Our target was small ribosomal subunit protein uS10, from the Microgenomates group.

Target sequence: MASGRLRVKLKSYDHRLIDEAAAKILDVAIATGVKIIGPIPLPTKRTLMSVIPASTRGVKNAQEHFEMLVHKRLIDIMDPTPRTIDSLSNLDLPAGVSIEIKM

Starting minibinder sequence: MKKETLEEMLALLYDPNLSQEPGNAEKLLKVIKKLQAADITKERKESLKKARKYAIKMRDGDMTEDEIYDDFMDLRWDAIDLVEELLAQA

In silico complex, binder last:
């Protein structure tokens, strides 16, 4: 029976940044000796961006469509120690990575 | 049960891609079947029964993102704890 879990959810538009952030979190788990599952690649959100360029203003069907992928990773830590929590709180993550921590 | 078999079960349960690869659902079902046949407590058998339901959902492509990181994750840790207990006895 699990008595404590620390769930870390990462989001980024840049897969290189999210993988770097995930590696740093994994390093903390290893250094503090806690059990970890992850980084789990969660389903990628596809965000469609539609814009009307100024040069085509007023032209019917002149929309341009851009595909933006939101990469997501889940890292689940079992029975984190106070040292683990402190290390994660002080972790320096790359700009462009969103982190959510749920206990 | 052999130590090598338990180590293979543990490797699957820790695999970050467990719920992401189609073939892993069948491997998980086999693991659950073997664990259910072991001499384990009733509480452990009930946890595995729930995990089997999610393995079937995974096989059928029905498991949602919320189920992956909420309900199934707990059952996954329960299975890991069980395999580690069995390893300590081997």
């Amino acid at each position: 029976m699990a008595s404590g879990r620390l769930r870390v959810k990462l989001k980024s538009y840049d897969h290189r940044l999210i993988d770097e952030a995930a590696a740093k979190i994994l390093d903390v788990a290893i250094a503090t000796g806690v059990k970890i599952i992850g980084p789990i690649p969660l389903p990628t959100k596809r965000t469609l961006m539609s814009v009307i360029p100024a040069s085509t203003r007023g032209v019917k069907n002149a929309q341009e469509h851009f595909e933006m992928l939101v990469h997501k990773r889940l890292i689940d830590i079992m029975d984190p120690t106070p040292r683990t929590i402190d290390s994660l709180s002080n972790l320096d993550l790359p700009a462009g990575v969103s982190i959510e921590i749920k206990m | 049960m052999k130590k090598e078999t338990l180590e293979e079960m543990l490797a699957l349960l820790y695999d970050p891609n467990l719920s992401q690869e189609p073939g892993n659902a069948e491997k998980l079902l086999k693991v659950i079947k073997k664990l259910q046949a072991a001499d384990i407590t009733k509480e452990r058998k009930e946890s595995l029964k729930k995990a089997r339901k999610y393995a079937i959902k995974m096989r059928d492509g029905d498991m949602t993102e919320d189920e992956i990181y909420d309900d199934f994750m707990d059952l996954r840790w329960d299975a890991i704890d069980l395999v580690e207990e069995l390893l300590a006895q081997a």

None of these binders was made or tested, so every structure and every effect on binding is a computed prediction.

We began with M73R and R76L, in the binder's fourth helix, and this variant was predicted to bind far more weakly than the start. Met73 had rested against the target's Ile37 and Asp76, with Arg76 also against Ile37. Afterwards, the binder could not be placed reliably. A charge at position 73 may have suited that partly greasy surface poorly, though either mutation could have been responsible. The start remained the working design, our base for each variant unless something improved on it.

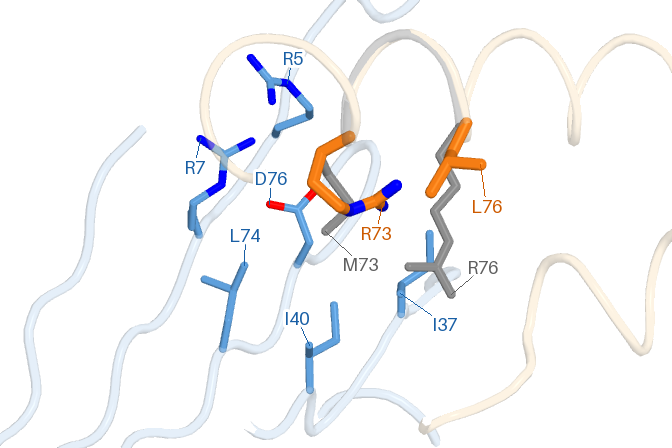
Here are M73R and R76L laid onto the earlier pose, with old side chains gray, new ones orange and target residues, including Ile37 and Asp76, blue. Only one of the repeated predictions is pictured each time, with dashes for its possible hydrogen bonds; the discussion ignores those that don't recur across predictions.

L13Y with D74R was predicted to destabilize the complex severely. The binder's Leu13 had only grazed target Ile37, but its Asp74, in helix 4, had formed a salt bridge with target Arg5. Reversing that charge plausibly turned attraction into repulsion, although no dependable structure emerged to show it.

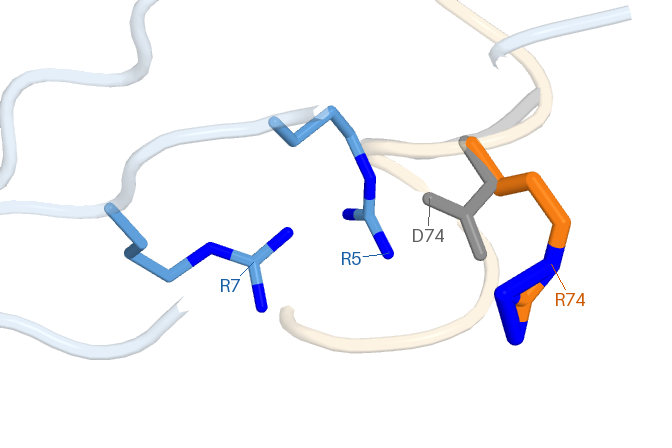
D74R is overlaid on the earlier pose beside target Arg5 and Arg7.

Next came N17M, M73H and D78M, and the binder was predicted to bind more weakly. Its Met17 settled against target Pro41, while its Met78 found no lasting partner. His73 hydrogen-bonded to target Asp76 but gave up methionine's contact with Ile37. The binder's Ile80 also left Ile37, and its Gln20 shifted from target Pro41 to Ile40, losing a hydrogen bond. The new contacts apparently did not repay those losses.

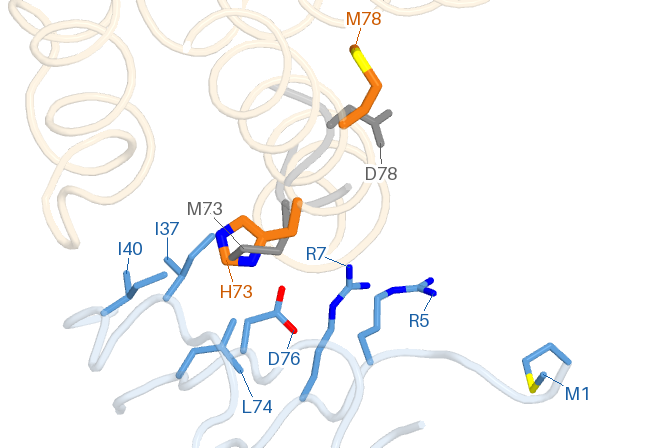
M73H and D78M appear with target residues including Met1, Ile37 and Asp76.

With E65D and Y69R, both in helix 4, the binder was predicted to bind much more weakly. Glu65 had paired with the target's Lys9 and Lys72, while Tyr69 had lain against target Leu42 and Leu74 and made a backbone hydrogen bond with Arg7. The new arrangement was uncertain, but aspartate has less reach, and arginine may have been unwelcome among those positive charges.

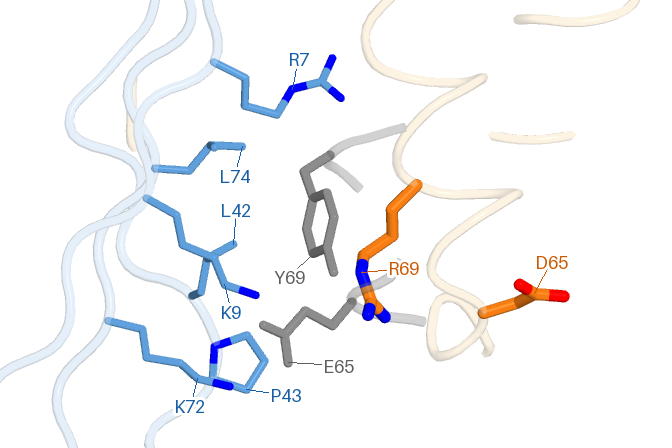
Y69R and E65D are superimposed on the earlier pose near target Lys9, Leu42, Lys72 and Leu74.

W77Q and D78M were predicted to destabilize the complex greatly. The binder's Trp77, in helix 4, had covered target Lys35, Ile36, Ile37 and Met78 and hydrogen-bonded to Asp76, whereas its neighbor Asp78 had hardly reached the target. No clear binding mode remained. Glutamine can donate a hydrogen bond, but it probably could not replace that broad ring.

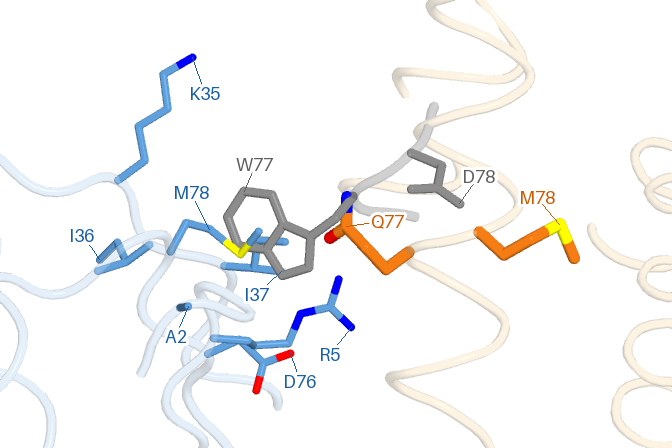
W77Q and D78M are shown with target Lys35, Ile36, Ile37, Asp76 and Met78.

Q20N, L29I and K45R left predicted binding about the same and were not kept. The binder's loop residue Gln20 had leaned on target Pro41 and hydrogen-bonded to its backbone, while the shorter asparagine merely brushed it. Binder positions 29 and 45 stayed out of the interface, and Glu65 gained contact with target Leu42. That hydrogen bond therefore looked dispensable.

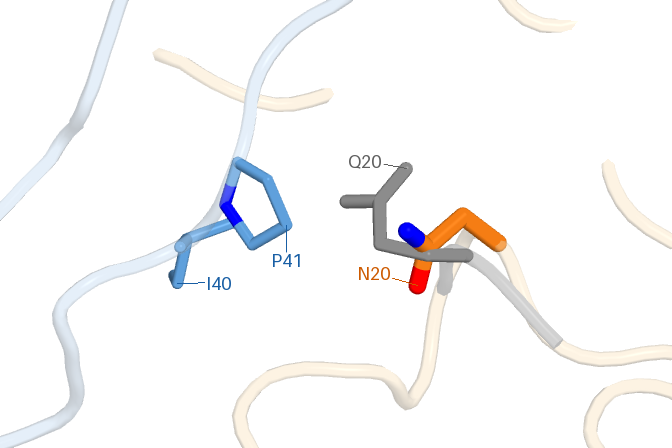
Here is Q20N beside target Ile40 and Pro41.

A variant with D74E, I80R and E84D, all in helix 4, was predicted to bind far more weakly. Asp74 and Glu84 had formed salt bridges with target Arg5 and Lys35, respectively, and Ile80 had touched target Ile37. No credible complex resulted. Changing the acids' lengths may have strained their pairings, or arginine may have been a poor partner for the nonpolar Ile37.

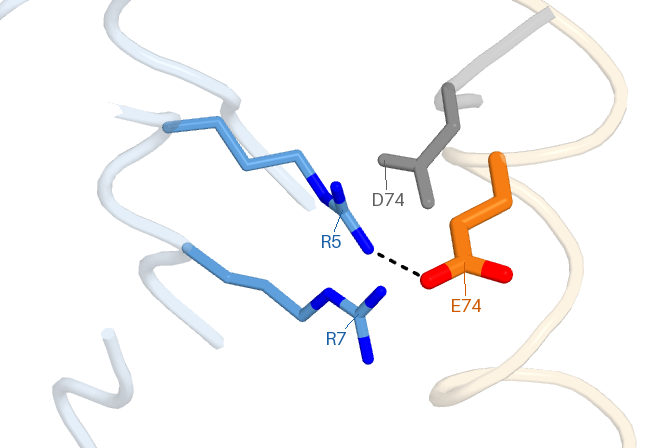
D74E is shown with target Arg5 and Arg7.

The variant with N17G, D60K and A90N was predicted to bind about as tightly as the working design. Glycine removed the loop's faint contact with target Pro41, and the other two positions had no lasting target partner before or after. Binder Glu65 again picked up target Leu42, to no evident benefit, and the variant was set aside.

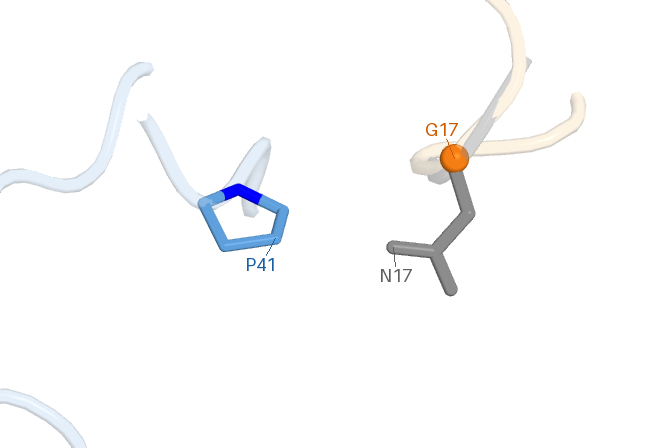
N17G is drawn with target Pro41.

Combining D70Y and M73L made little difference to the complex's predicted stability. In helix 4, Tyr70 lost the aspartate's salt bridges to target Arg7 and Lys102. Leu73 kept the contacts with target Ile37 and Asp76 and added Arg7, Ile40 and Leu74. Wider packing may have offset the lost charge pairs, or those pairs may have mattered little. Neither mutation went forward.

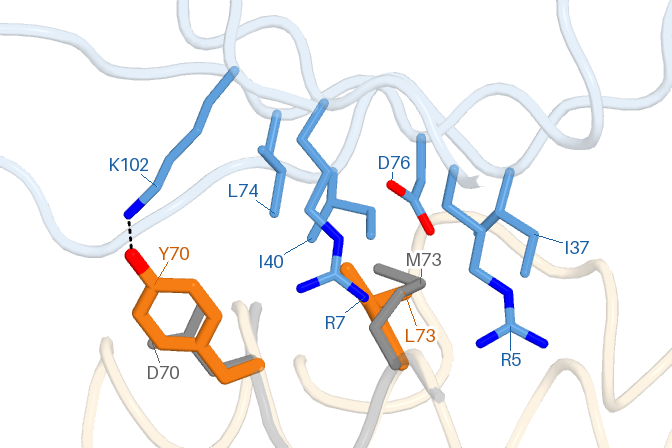
M73L and D70Y appear among target Arg7, Ile37, Ile40, Leu74, Asp76 and Lys102.

For P16A with D74Q, the prediction was far weaker binding. The binder's loop residue Pro16 had sat against target Gly38, and glutamine at 74 removed the charge that had paired with target Arg5. Either loss could have mattered, and the new contacts were too uncertain to read.

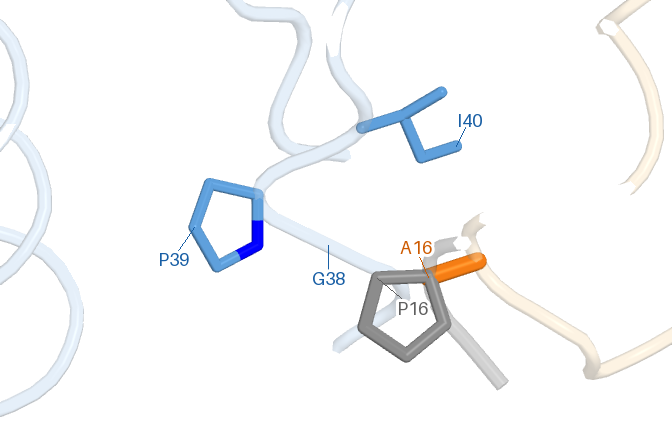
P16A is shown beside target Gly38, Pro39 and Ile40.

E21Q, R44Q and M73N together were predicted to destabilize the complex sharply, leaving no trustworthy placement. Binder Glu21 and Arg44 had made little or no contact with the target. Suspicion thus fell on position 73, where a short polar side chain replaced the methionine against target Ile37.

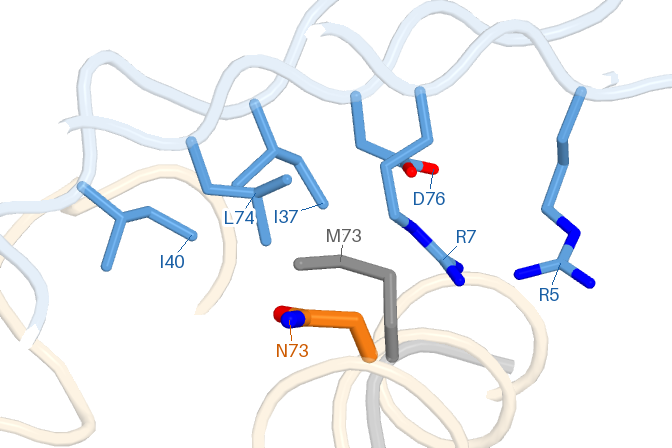
M73N is laid onto the earlier pose near target Ile37, Leu74 and Asp76.

A variant carrying Y69F and I80A was predicted to bind much more weakly, and its position on the target was unresolved. Phenylalanine retained the ring that had met target Leu42 and Leu74, while alanine removed most of a helix 4 side chain that had touched target Ile37. The latter seemed the likelier cause, though it was not isolated.

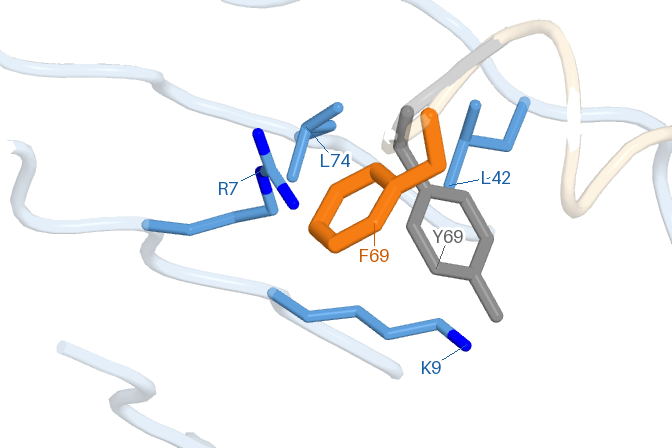
Y69F is overlaid on the earlier pose with target Arg7, Lys9, Leu42 and Leu74.

D70A, D78Y and I80M were predicted to destabilize the complex drastically, with no convincing bound structure. The binder had already tolerated losing Asp70's salt bridges, albeit alongside M73L. So the trouble may have been new bulk at position 78, or a flexible methionine replacing the branched isoleucine against target Ile37.

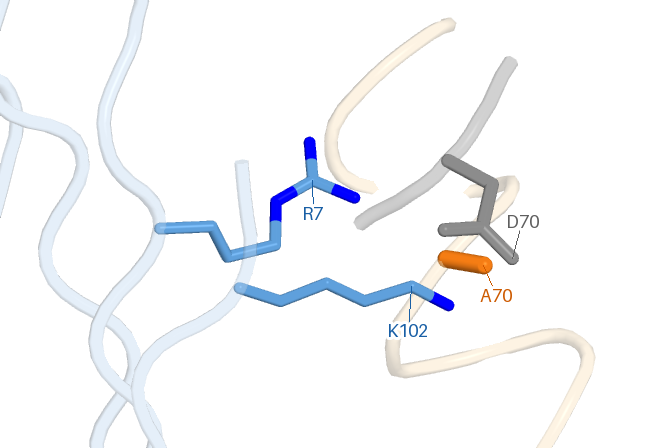
Here is D70A with target Arg7 and Lys102.

With Y14V, P16S and M73H, the binder was predicted to bind far more weakly. Its Tyr14, in helix 1, had covered target Ile36 and Ile37, its Pro16 had met Gly38, and its Met73 had also met Ile37. The new geometry was doubtful, but smaller or more polar side chains probably left that stretch poorly covered.

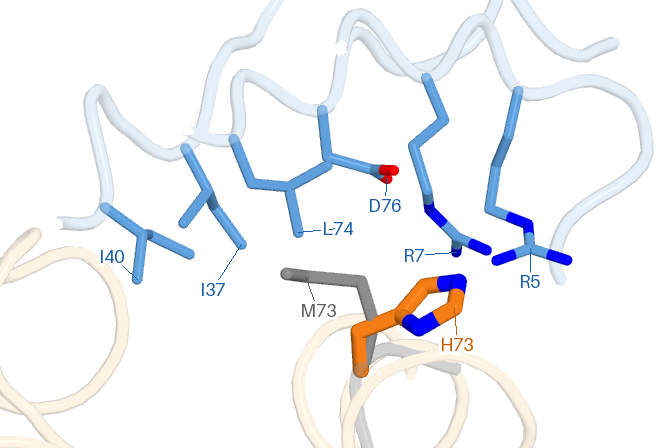
M73H is superimposed on the earlier pose near target Ile37, Ile40 and Asp76.

D74A paired with W77Q was predicted to destabilize the complex heavily. These mutations removed both the acid facing target Arg5 and the ring spanning target Lys35 to Ile37, and no reliable fit was found. Both positions had figured in earlier large losses, always alongside another mutation, so their shares remained unknown.

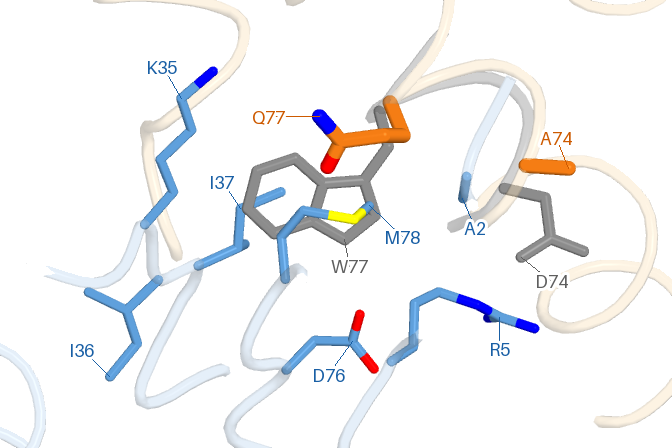
W77Q and D74A are laid onto the earlier pose with target Arg5, Ile37, Asp76 and Met78.

M73L with D81T left predicted binding essentially unchanged. In helix 4, Leu73 held on to target Ile37 and Asp76 and added Arg7 and Leu74, while Thr81 dropped the aspartate's glancing contacts with target Met1 and Lys35. Binder Asp70 gained a backbone hydrogen bond with target Arg7. Leucine again seemed an adequate nonpolar substitute for methionine, but the variant was not kept.

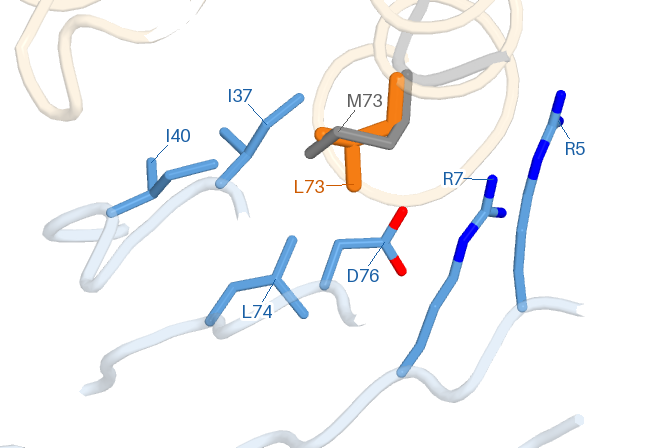
M73L is drawn with target Arg7, Ile37, Leu74 and Asp76.

Then came Q20F and Y69V, and the binder was predicted to bind more tightly. Phe20 traded glutamine's hold on target Pro41 for nonpolar contact with Ile40 and Leu42. Val69 kept the backbone hydrogen bond with target Arg7 but lost tyrosine's contacts with Leu42 and Leu74. Meanwhile, binder Met73 reached target Ile40 and Leu74, binder Glu65 met target Leu42, and binder Asp70 lost its bridge to target Arg7. Better hydrophobic coverage may explain the gain, though neither mutation could be credited alone. This became the working design.

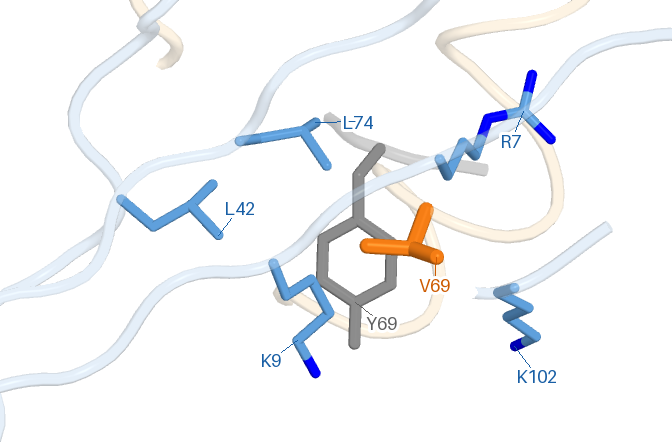
Y69V appears with target Arg7, Lys9, Leu42 and Leu74.

Adding A38E and D70E was predicted to stabilize the complex further, and both were carried forward. The binder's loop position 38 stayed out of the interface, and Glu70 kept the aspartate's salt bridge with target Lys102. Binder Met73 exchanged target Leu74 for Arg7, while binder Phe20 and Ile68 both lost touch with target Leu42. The longer acid may have reached its partner more comfortably, but the contacts did not clearly explain the gain.

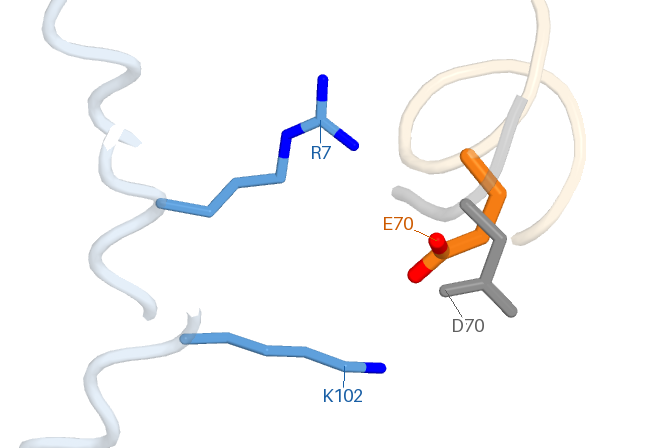
D70E is shown beside target Arg7 and Lys102.

With S19P, V31F and L82I, the binder was predicted to bind more tightly than that working design, and replaced it. These positions, in a loop, helix 2 and helix 4, made no persistent target contact before or after, though binder Pro16 now reached target Ile40. Proline at 19 may have stiffened the loop in a useful shape, but the three effects could not be separated.

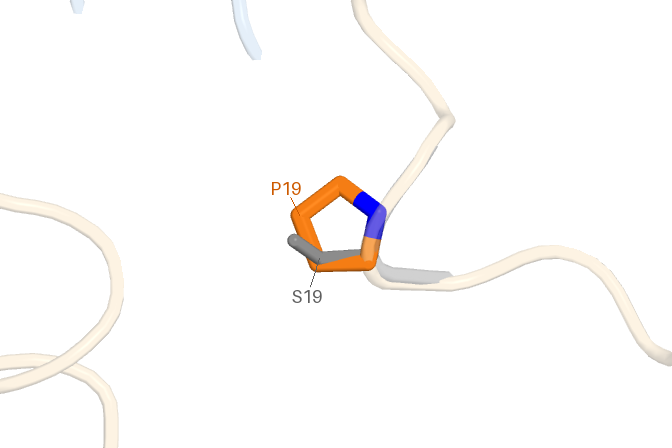
S19P is shown with no target residue near enough to draw.

That variant was the best overall, with a confidently modelled interface, and was predicted to bind far more tightly than the start. It carried S19P, Q20F, V31F, A38E, Y69V, D70E and L82I.

Final sequence: MKKETLEEMLALLYDPNLPFEPGNAEKLLKFIKKLQAEDITKERKESLKKARKYAIKMRDGDMTEDEIVEDFMDLRWDAIDIVEELLAQA

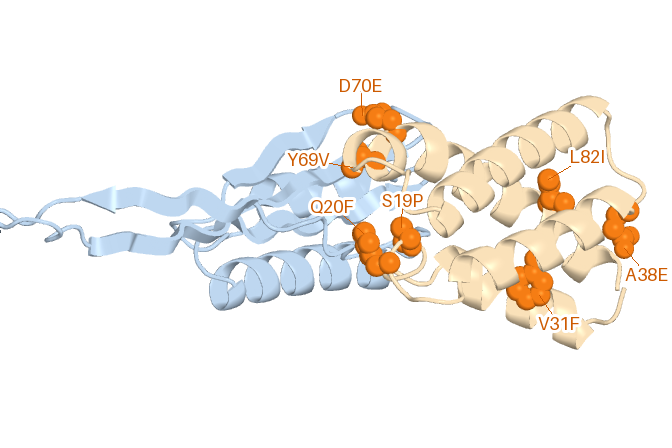
The whole final complex is shown with the target pale blue, the binder pale orange and the side chains that differ from the start as orange spheres.

The predictions favored a binder that surrounded target Ile37, using Tyr14, Met73, Arg76, Trp77 and Ile80. That meant broad rings at 14 and 77, methionine or leucine at 73, and isoleucine at 80. Beside these, nonpolar side chains suited the target's loop: in the final model, binder Pro16 and Phe20 covered target Gly38, Ile40 and Pro41, and binder Val69 met target Leu42 as well as Arg7 and Leu74. Acids along helix 4 answered the target's positive charges, with Glu65 pairing with Lys72, Glu70 now with Arg7, Asp74 with Arg5 and Arg7, and Glu84 with Lys35.

The predictions disfavored variants with polar or charged residues at 73, arginine at 69, or any of the replacements tried for Asp74, Trp77 or Ile80. Because the mutations always came in groups, those warnings remained inferences. On balance, the predictions favored keeping the cluster around target Ile37 and its flanking acids intact, and seeking gains at its edges.